# Substitutions in a minibinder against a response regulator receiver

The target is a response regulator receiver from Flavobacteriaceae.

Target sequence: MNSPVVELACIIDDDNVYVNLVKKIIETKKLCENLIVFSDGKQSIDYFEALLQNLDPTNIPEIIFLDLNMPIMDGWEFLERFTKIKNRLDKAITLYVVSSSINPLDVNRAKALSSVKDYLIKPVNIDELENIFSAKV

Starting binder sequence: MLELLLRKEYGDAIIEIYRDRNSGDRIGKLIRRSPGRPFSIIYYFKAEESVEDIFRFLVEVRDLLQ

Predicted structure:
Amino acid sequence: MNSPVVELACIIDDDNVYVNLVKKIIETKKLCENLIVFSDGKQSIDYFEALLQNLDPTNIPEIIFLDLNMPIMDGWEFLERFTKIKNRLDKAITLYVVSSSINPLDVNRAKALSSVKDYLIKPVNIDELENIFSAKV
Amino acid sequence: MLELLLRKEYGDAIIEIYRDRNSGDRIGKLIRRSPGRPFSIIYYFKAEESVEDIFRFLVEVRDLLQ
């Protein structure tokens, strides 16, 4: 009767130190079975766009943590392209923006997008991560 | 379609490296053994990234996770 743990989660963030801490928490608390990590926004959006060619639910993350500040392609460009394809992926995806910025313009801009569940200020702690993974619908 | 390029045990982990025949990207998978079920971390790399460099990267990931 208990729901299974999250099968696939995704982190899109180029801050290796922060990502390593989050990976350790996820593994230690057993929050998901599989974790895919992108440090490059271009590579991450290419991944999601390629899924449209052969939809396989096991390759579609249930949760995405997206950083806004990345080299090459920032998180805003990722969000713009992801929002265009999200409904065609045929799986419920919950996306959180994760940023060090407390700028209200960034917060309001992100929360206005239908693809964004919430805006989280770095660092995201253990309790926040546990709540996010346990609350998936 | 994934083509296996390398599968090797390293400590308590299994490292697998694949090539995606459609995109040419290389995929590194670090599988951590644990009681019950394994935990896997997956990374994407450019097609030009050597298998040796990907392996070394995944070894470093495993070592940082303890």

All structures and changes in binding are a model's predictions, not measurements.

## L64I

Q: Would the L64I variant be predicted to engage the target better than the starting binder?

A: Yes, it is predicted to bind better. On the binder's helix, L64 only grazes target N20 and K24, whereas I64 rests against N20. The branched side chain probably fits this helical surface more snugly. This variant becomes the working design.

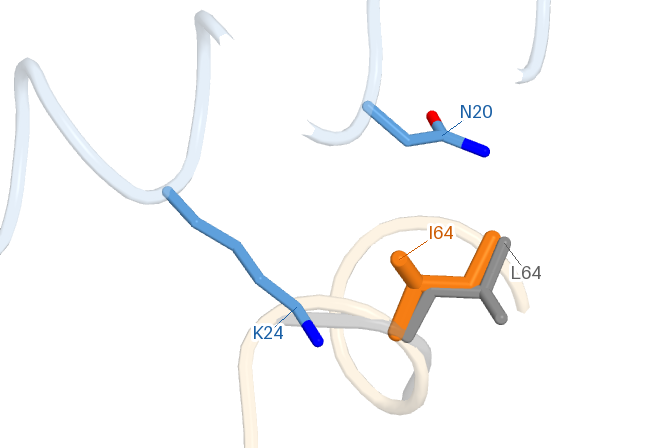
L64I beside target N20 and K24, with the old side chain gray, the new one orange and target residues blue. Here and below, any dashes link polar atoms that lie close in one sampled model; a bond that most other predictions lack is treated as absent in the text.

## S40F

Q: Does S40F give better predicted affinity than the working design has?

A: No, much poorer. Position 40 lies on the binder's fourth strand and forms backbone hydrogen bonds with target E33 and L35. F40 keeps these and adds contact with target N34, but a large hydrophobic ring may be ill suited to that polar spot. S40 stays.

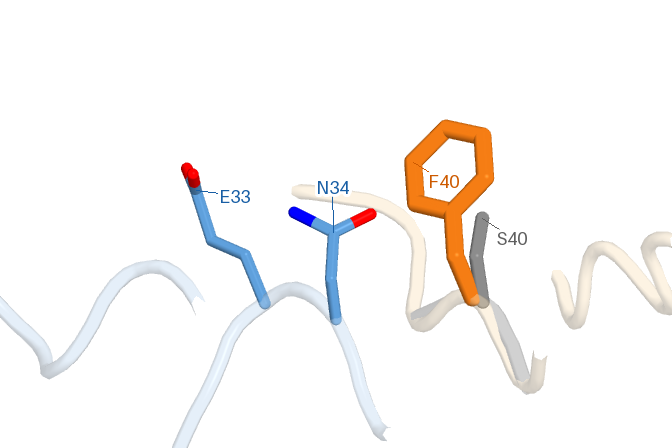
S40F with target E33 and N34.

## F45M

Q: Is F45M expected to favour or disfavour binding?

A: It strongly disfavours predicted binding. Further along the same strand, F45 just brushes target Q43, while M45 reaches it with a backbone hydrogen bond. Binder S40 and Y44 gain hydrogen bonds to target N34 and V37, respectively, and binder R32 loses packing against target E27. These contacts do not explain so large a drop. F45 stays.

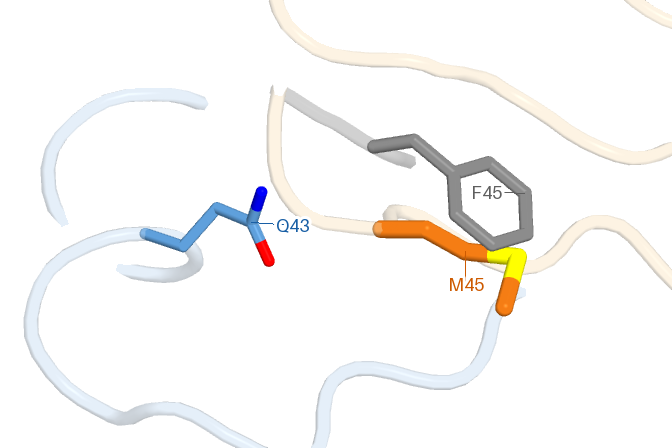
F45M with target Q43.

## D25T+F39Y+Y43F+L65Y

Q: Is predicted binding impaired by D25T+F39Y+Y43F+L65Y?

A: Yes, severely, and the model cannot place this variant reliably. In the working design, binder D25 skims target Q43, F39 nestles among target I26, E27, C32, E33 and L35, and L65 lies against target K23 and K24. Binder Y43 hydrogen-bonds to target K23 through a hydroxyl that phenylalanine lacks. No one substitution can be blamed, and none is kept.

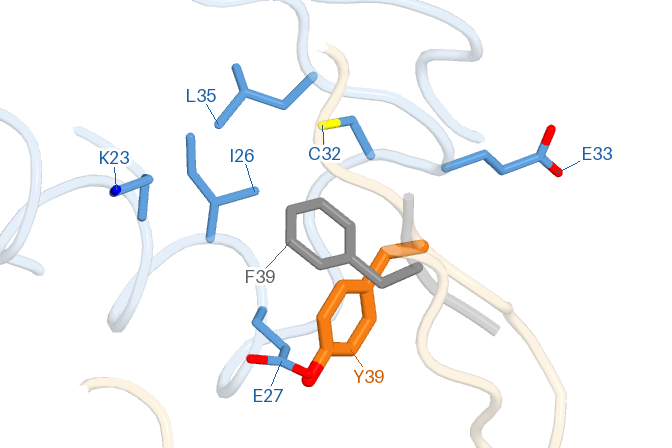
F39Y, overlaid on the earlier design's pose, with target K23, I26, E27, C32, E33 and L35.

## R32I+F39Y

Q: Is predicted binding gained or reduced with R32I+F39Y?

A: Greatly reduced, with no dependable bound arrangement. On the binder's third strand, R32 forms a salt bridge with target E27, which isoleucine cannot do. Y39 would bring a hydroxyl to the partly hydrophobic patch around target I26 and L35. Either could be costly, and both are dropped.

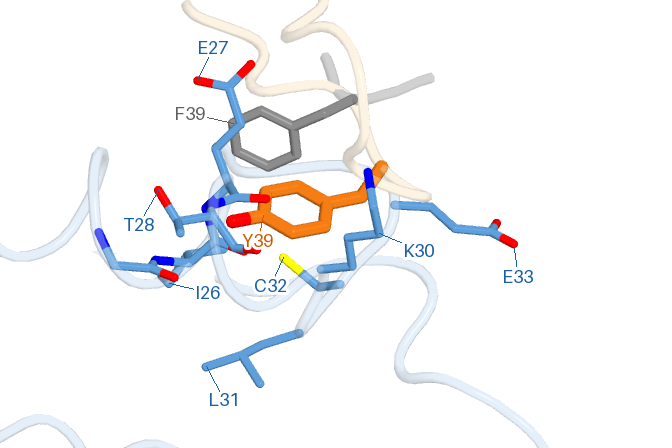
F39Y, superimposed on the earlier design's pose, with target I26, E27, C32 and their neighbours.

## R32P+R37M+F39Y+S40D

Q: Would the model prefer R32P+R37M+F39Y+S40D over the working design?

A: No, the working design is predicted to bind far better, and the variant's placement is uncertain. Proline cannot make the salt bridge to target E27 and may distort the binder's strand. Binder R37, which lies against target V5 and E33, loses its charge, while D40 would put an acid near that glutamate. These possible costs cannot be separated from F39Y, and nothing carries forward.

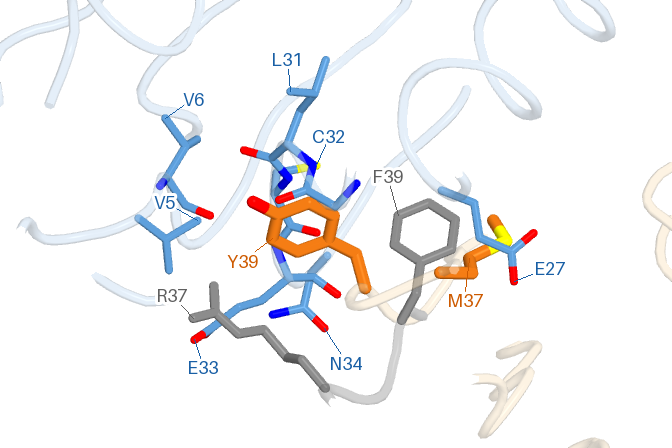
F39Y and R37M, laid over the earlier design's pose, with target V5, E27, C32, E33 and nearby residues.

## Y43E

Q: Does Y43E improve predicted affinity?

A: No, it is far poorer, and no trustworthy complex emerges. On the fourth strand, binder Y43 hydrogen-bonds to target K23 and covers target V37. Glutamate might seem a natural partner for lysine, but its charge may be poorly tolerated beside the hydrophobic valine. Y43 stays.

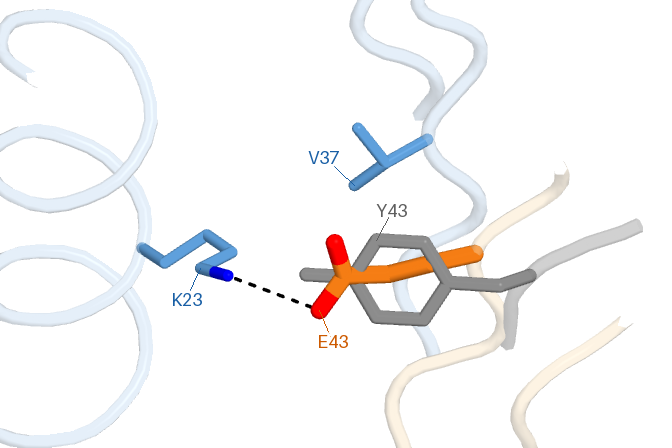
Y43E with target K23 and V37.

## F39M+I41V

Q: Does F39M+I41V favour or disfavour binding in the model?

A: It heavily disfavours modelled binding, leaving the binder's position unresolved. Methionine replaces the rigid ring that sits against target I26 and L35, and valine shortens the side chain against target K23. Thinner packing is a plausible cause, though the substitutions are not tested apart. The pair is discarded.

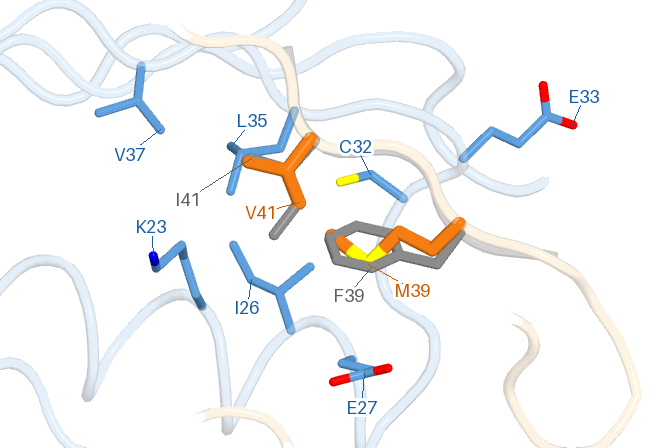
F39M and I41V with target K23, I26, E27, C32, E33, L35 and V37.

## Y43I

Q: Is binding expected to be impaired by Y43I?

A: Yes, predicted binding is impaired. Binder I43 still touches target V37 but cannot hydrogen-bond to target K23. New hydrogen bonds from binder D25 to target Q43 and from binder S40 to target N34 do not compensate. This suggests that position 43 benefits from a polar tip. The working design is unchanged.

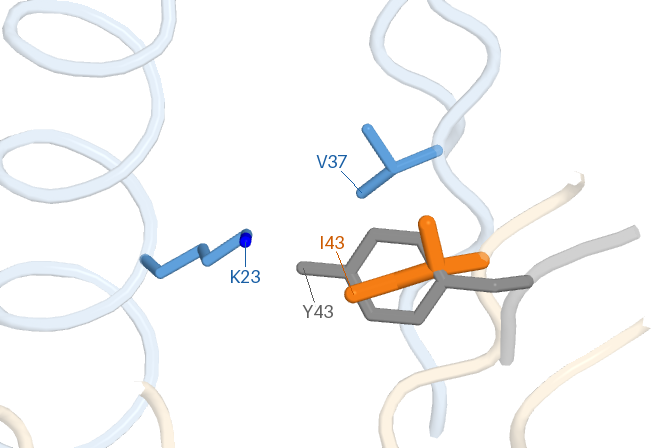
Y43I with target K23 and V37.

## L65Y

Q: Is modelled binding gained or reduced with L65Y?

A: Reduced. Near the end of the binder's helix, Y65 meets target K23 and K24 just as leucine does. Binder I41 adds contact with target L35 and V37, and binder F45 gains a backbone hydrogen bond to target Q43. The contacts offer no clear reason for the decline. L65 stays.

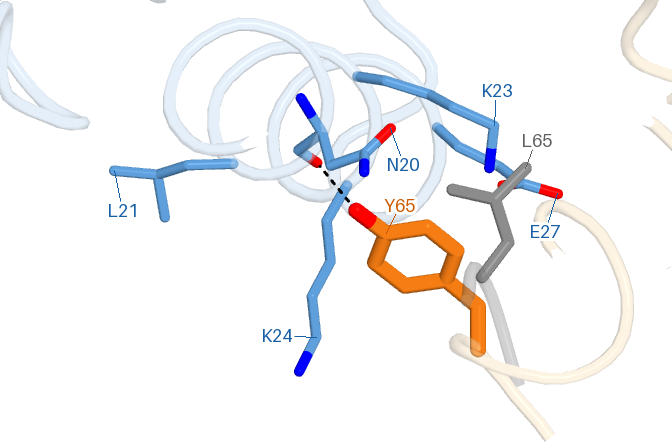
L65Y with target N20, L21, K23, K24 and E27.

## S40T+Y43Q

Q: Would S40T+Y43Q be predicted to engage the target better than the working design?

A: Yes, far better. Binder T40 keeps the backbone bonds to target E33 and L35, and binder Q43 keeps both the hydrogen bond to target K23 and the contact with V37. Binder Y44 gains a backbone bond with target V37, and binder D25 now touches and hydrogen-bonds to target Q43, although binder R32 loses packing against target E27.

Threonine's preference for strands and glutamine's slimmer, neutral side chain may help the binder's strand settle against the target's. Neither can be credited alone, and both enter the working design.

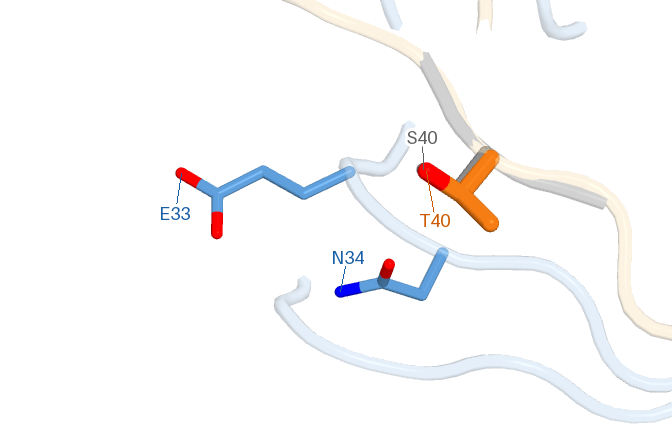
S40T with target E33 and N34.

## I64M

Q: Does I64M give better predicted affinity than the working design has?

A: No, about equal. M64 retains isoleucine's contact with target N20 and adds packing and a backbone hydrogen bond with target K24. Binder R37 gains a hydrogen bond to the backbone of target S3, while binder F57 loses contact with target N16. The changes may offset one another, and I64 stays.

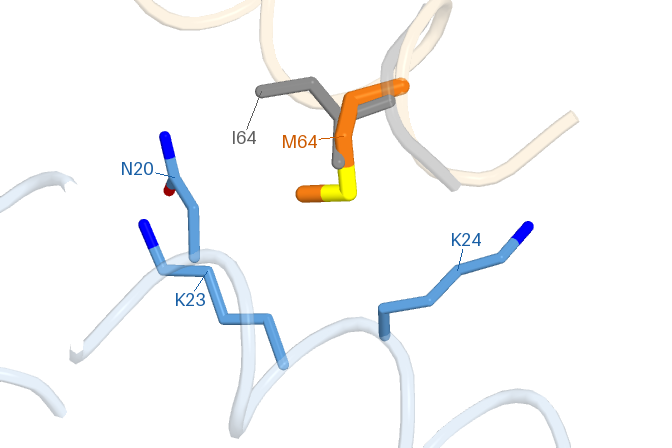
I64M with target N20, K23 and K24.

## R32K+S34Q+I41T+L65F

Q: Is R32K+S34Q+I41T+L65F expected to favour or disfavour binding?

A: It strongly disfavours predicted binding. K32 preserves the salt bridge to target E27, Q34 adds a hydrogen bond to target K30, and F65 extends leucine's contacts to target E27. However, T41 trades contact with target K23 for L35, and binder Q43 loses its hydrogen bond to K23. A looser hold on that lysine may contribute, but the cause is not isolated. None is kept.

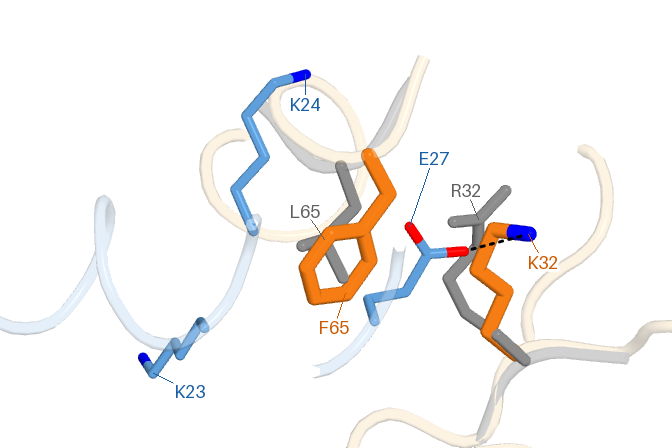
L65F and R32K with target K23, K24 and E27.

## Q43M+V61I

Q: Is predicted binding impaired by Q43M+V61I?

A: Yes, greatly. Binder M43 keeps contact with target V37 but gives up the hydrogen bond to target K23. On the helix, I61 is as marginal to target N20 and K23 as valine, and binder F57 loses contact with target N16. The result echoes Y43I, though V61I may share the cost. Both are dropped.

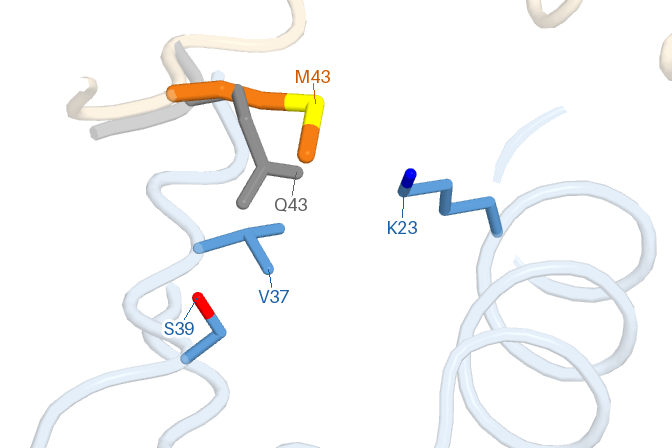
Q43M with target K23, V37 and S39.

## R32N

Q: Is predicted binding gained or reduced with R32N?

A: Neither; it is essentially unchanged. N32 replaces the salt bridge to target E27 with a hydrogen bond, and binder L65 loses contact with target K24. A neutral polar partner for E27 appears to be enough. The working design retains R32.

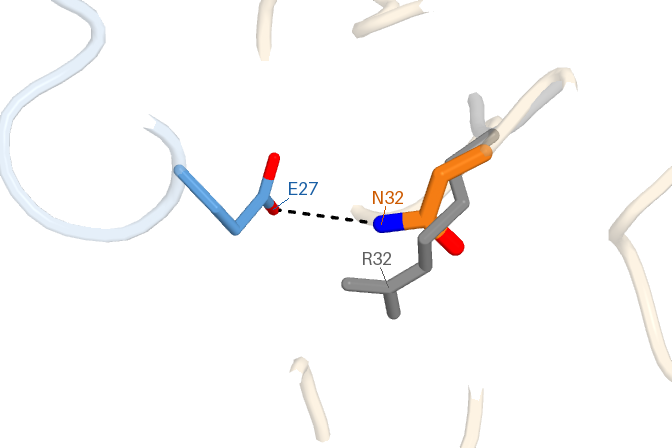
R32N with target E27.

## D25Y+R37Y+P38R+I41V

Q: Would the model prefer D25Y+R37Y+P38R+I41V over the working design?

A: Yes, it is predicted to bind better. On the third strand, Y25 gives up aspartate's hydrogen bond to target Q43 but still rests against it, and also touches and hydrogen-bonds to target D46. On the fourth, Y37 leaves target V5 to lie against E27 and K30 and hydrogen-bond to the backbone of C32. Binder R38, like proline, makes only glancing contact, and V41 still meets target K23.

Binder Q43 loses its hydrogen bond to K23, so that bond is not indispensable. The tyrosines plausibly help by combining broad rings with hydrogen-bonding tips, but no substitution is isolated. All four carry forward.

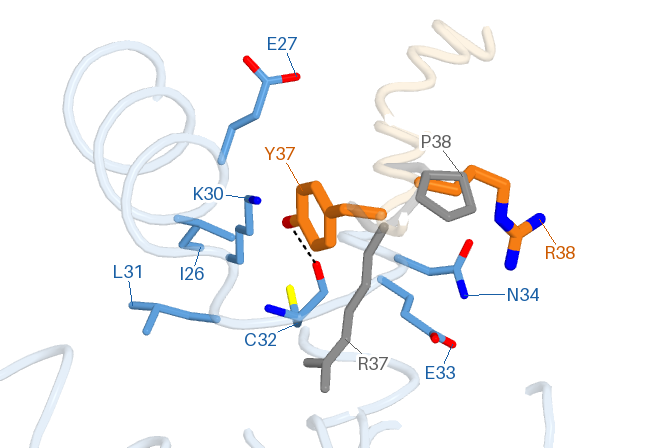
R37Y and P38R with target I26, E27, K30, L31, C32, E33 and N34.

## F39W+F57M

Q: Does F39W+F57M improve predicted affinity?

A: No, it is poorer. W39 keeps phenylalanine's contacts with target I26, E27 and L35, adds K23 and E33 and hydrogen-bonds to E27, but loses C32. On the helix, M57 loses even the faint contact that F57 has with target N16 and K23. The larger ring may fit less well, or F57 may support the binder's fold. Neither substitution is kept.

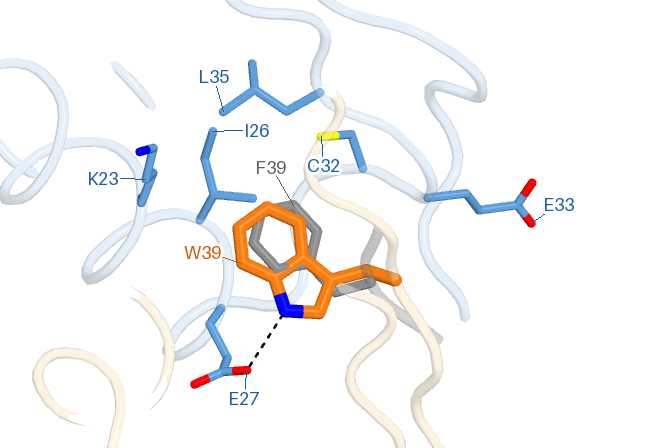
F39W with target K23, I26, E27, C32, E33 and L35.

## T40N+L65Q

Q: Does T40N+L65Q favour or disfavour modelled binding?

A: It disfavours modelled binding. N40 preserves the backbone pairing and adds a hydrogen bond to target N34. Q65 touches only target E27, where leucine also covers K23 and K24, and binder Q66 loses its backbone hydrogen bond to K24. Lost cover over the lysines' hydrocarbon stems may matter, as may asparagine's weaker preference for strands. The working design stands.

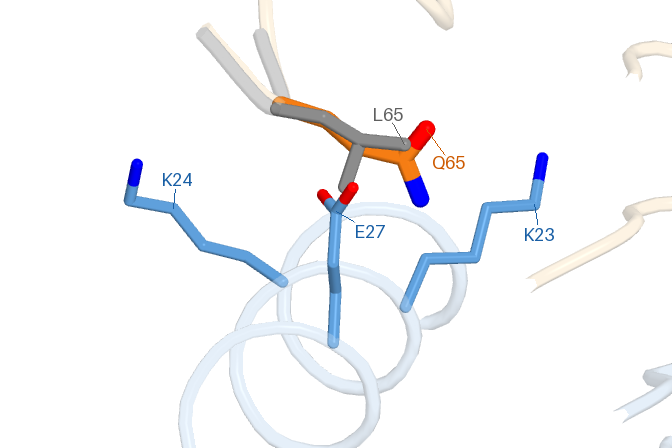
L65Q with target K23, K24 and E27.

## The final design

The best design overall combines D25Y+R37Y+P38R+S40T+I41V+Y43Q+L64I. It is predicted to bind far better than the starting binder, with a confidently modelled interface.

Final binder sequence: MLELLLRKEYGDAIIEIYRDRNSGYRIGKLIRRSPGYRFTVIQYFKAEESVEDIFRFLVEVRDILQ

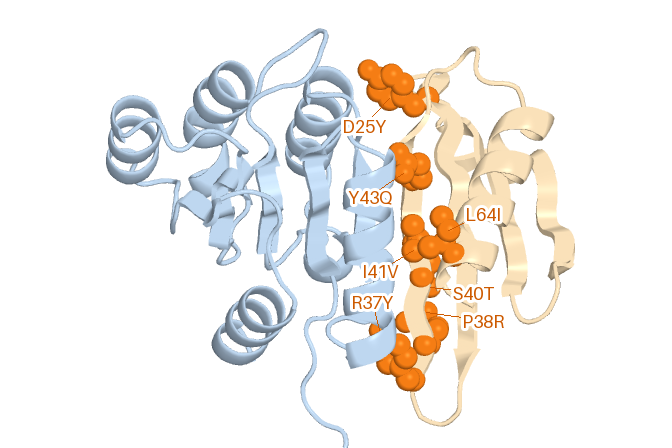
The whole final complex, with the target pale blue, the binder pale orange and side chains that differ from the start as orange spheres.

## What this target wants from a binder

The predictions favour a strand whose backbone pairs with target E33, L35 and V37 through binder positions 40, 42 and 44. Binder I42 and Y44, never varied, supply hydrophobic contact with target I36, and Y44 also meets F38 and Y47. Position 40 does well with a small hydroxyl side chain, and position 43 with a neutral polar one able to cover target V37. Phenylalanine is favoured at 39, against target I26, C32 and L35, though its replacements always come with other substitutions.

Around this strand, the predictions favour aliphatic side chains at binder 41, 64 and 65, against target N20, K23 and K24, and arginine or asparagine at 32 for target E27. Tyrosines at 25 and 37, introduced as part of a group, extend the interface to target D46 and K30.

The substitutions to avoid on this evidence are phenylalanine at 40, an acidic or purely aliphatic residue at 43, methionine at 45 and tyrosine at 65. Extra contacts alone are a poor guide, since several variants gain them and are still predicted to bind worse.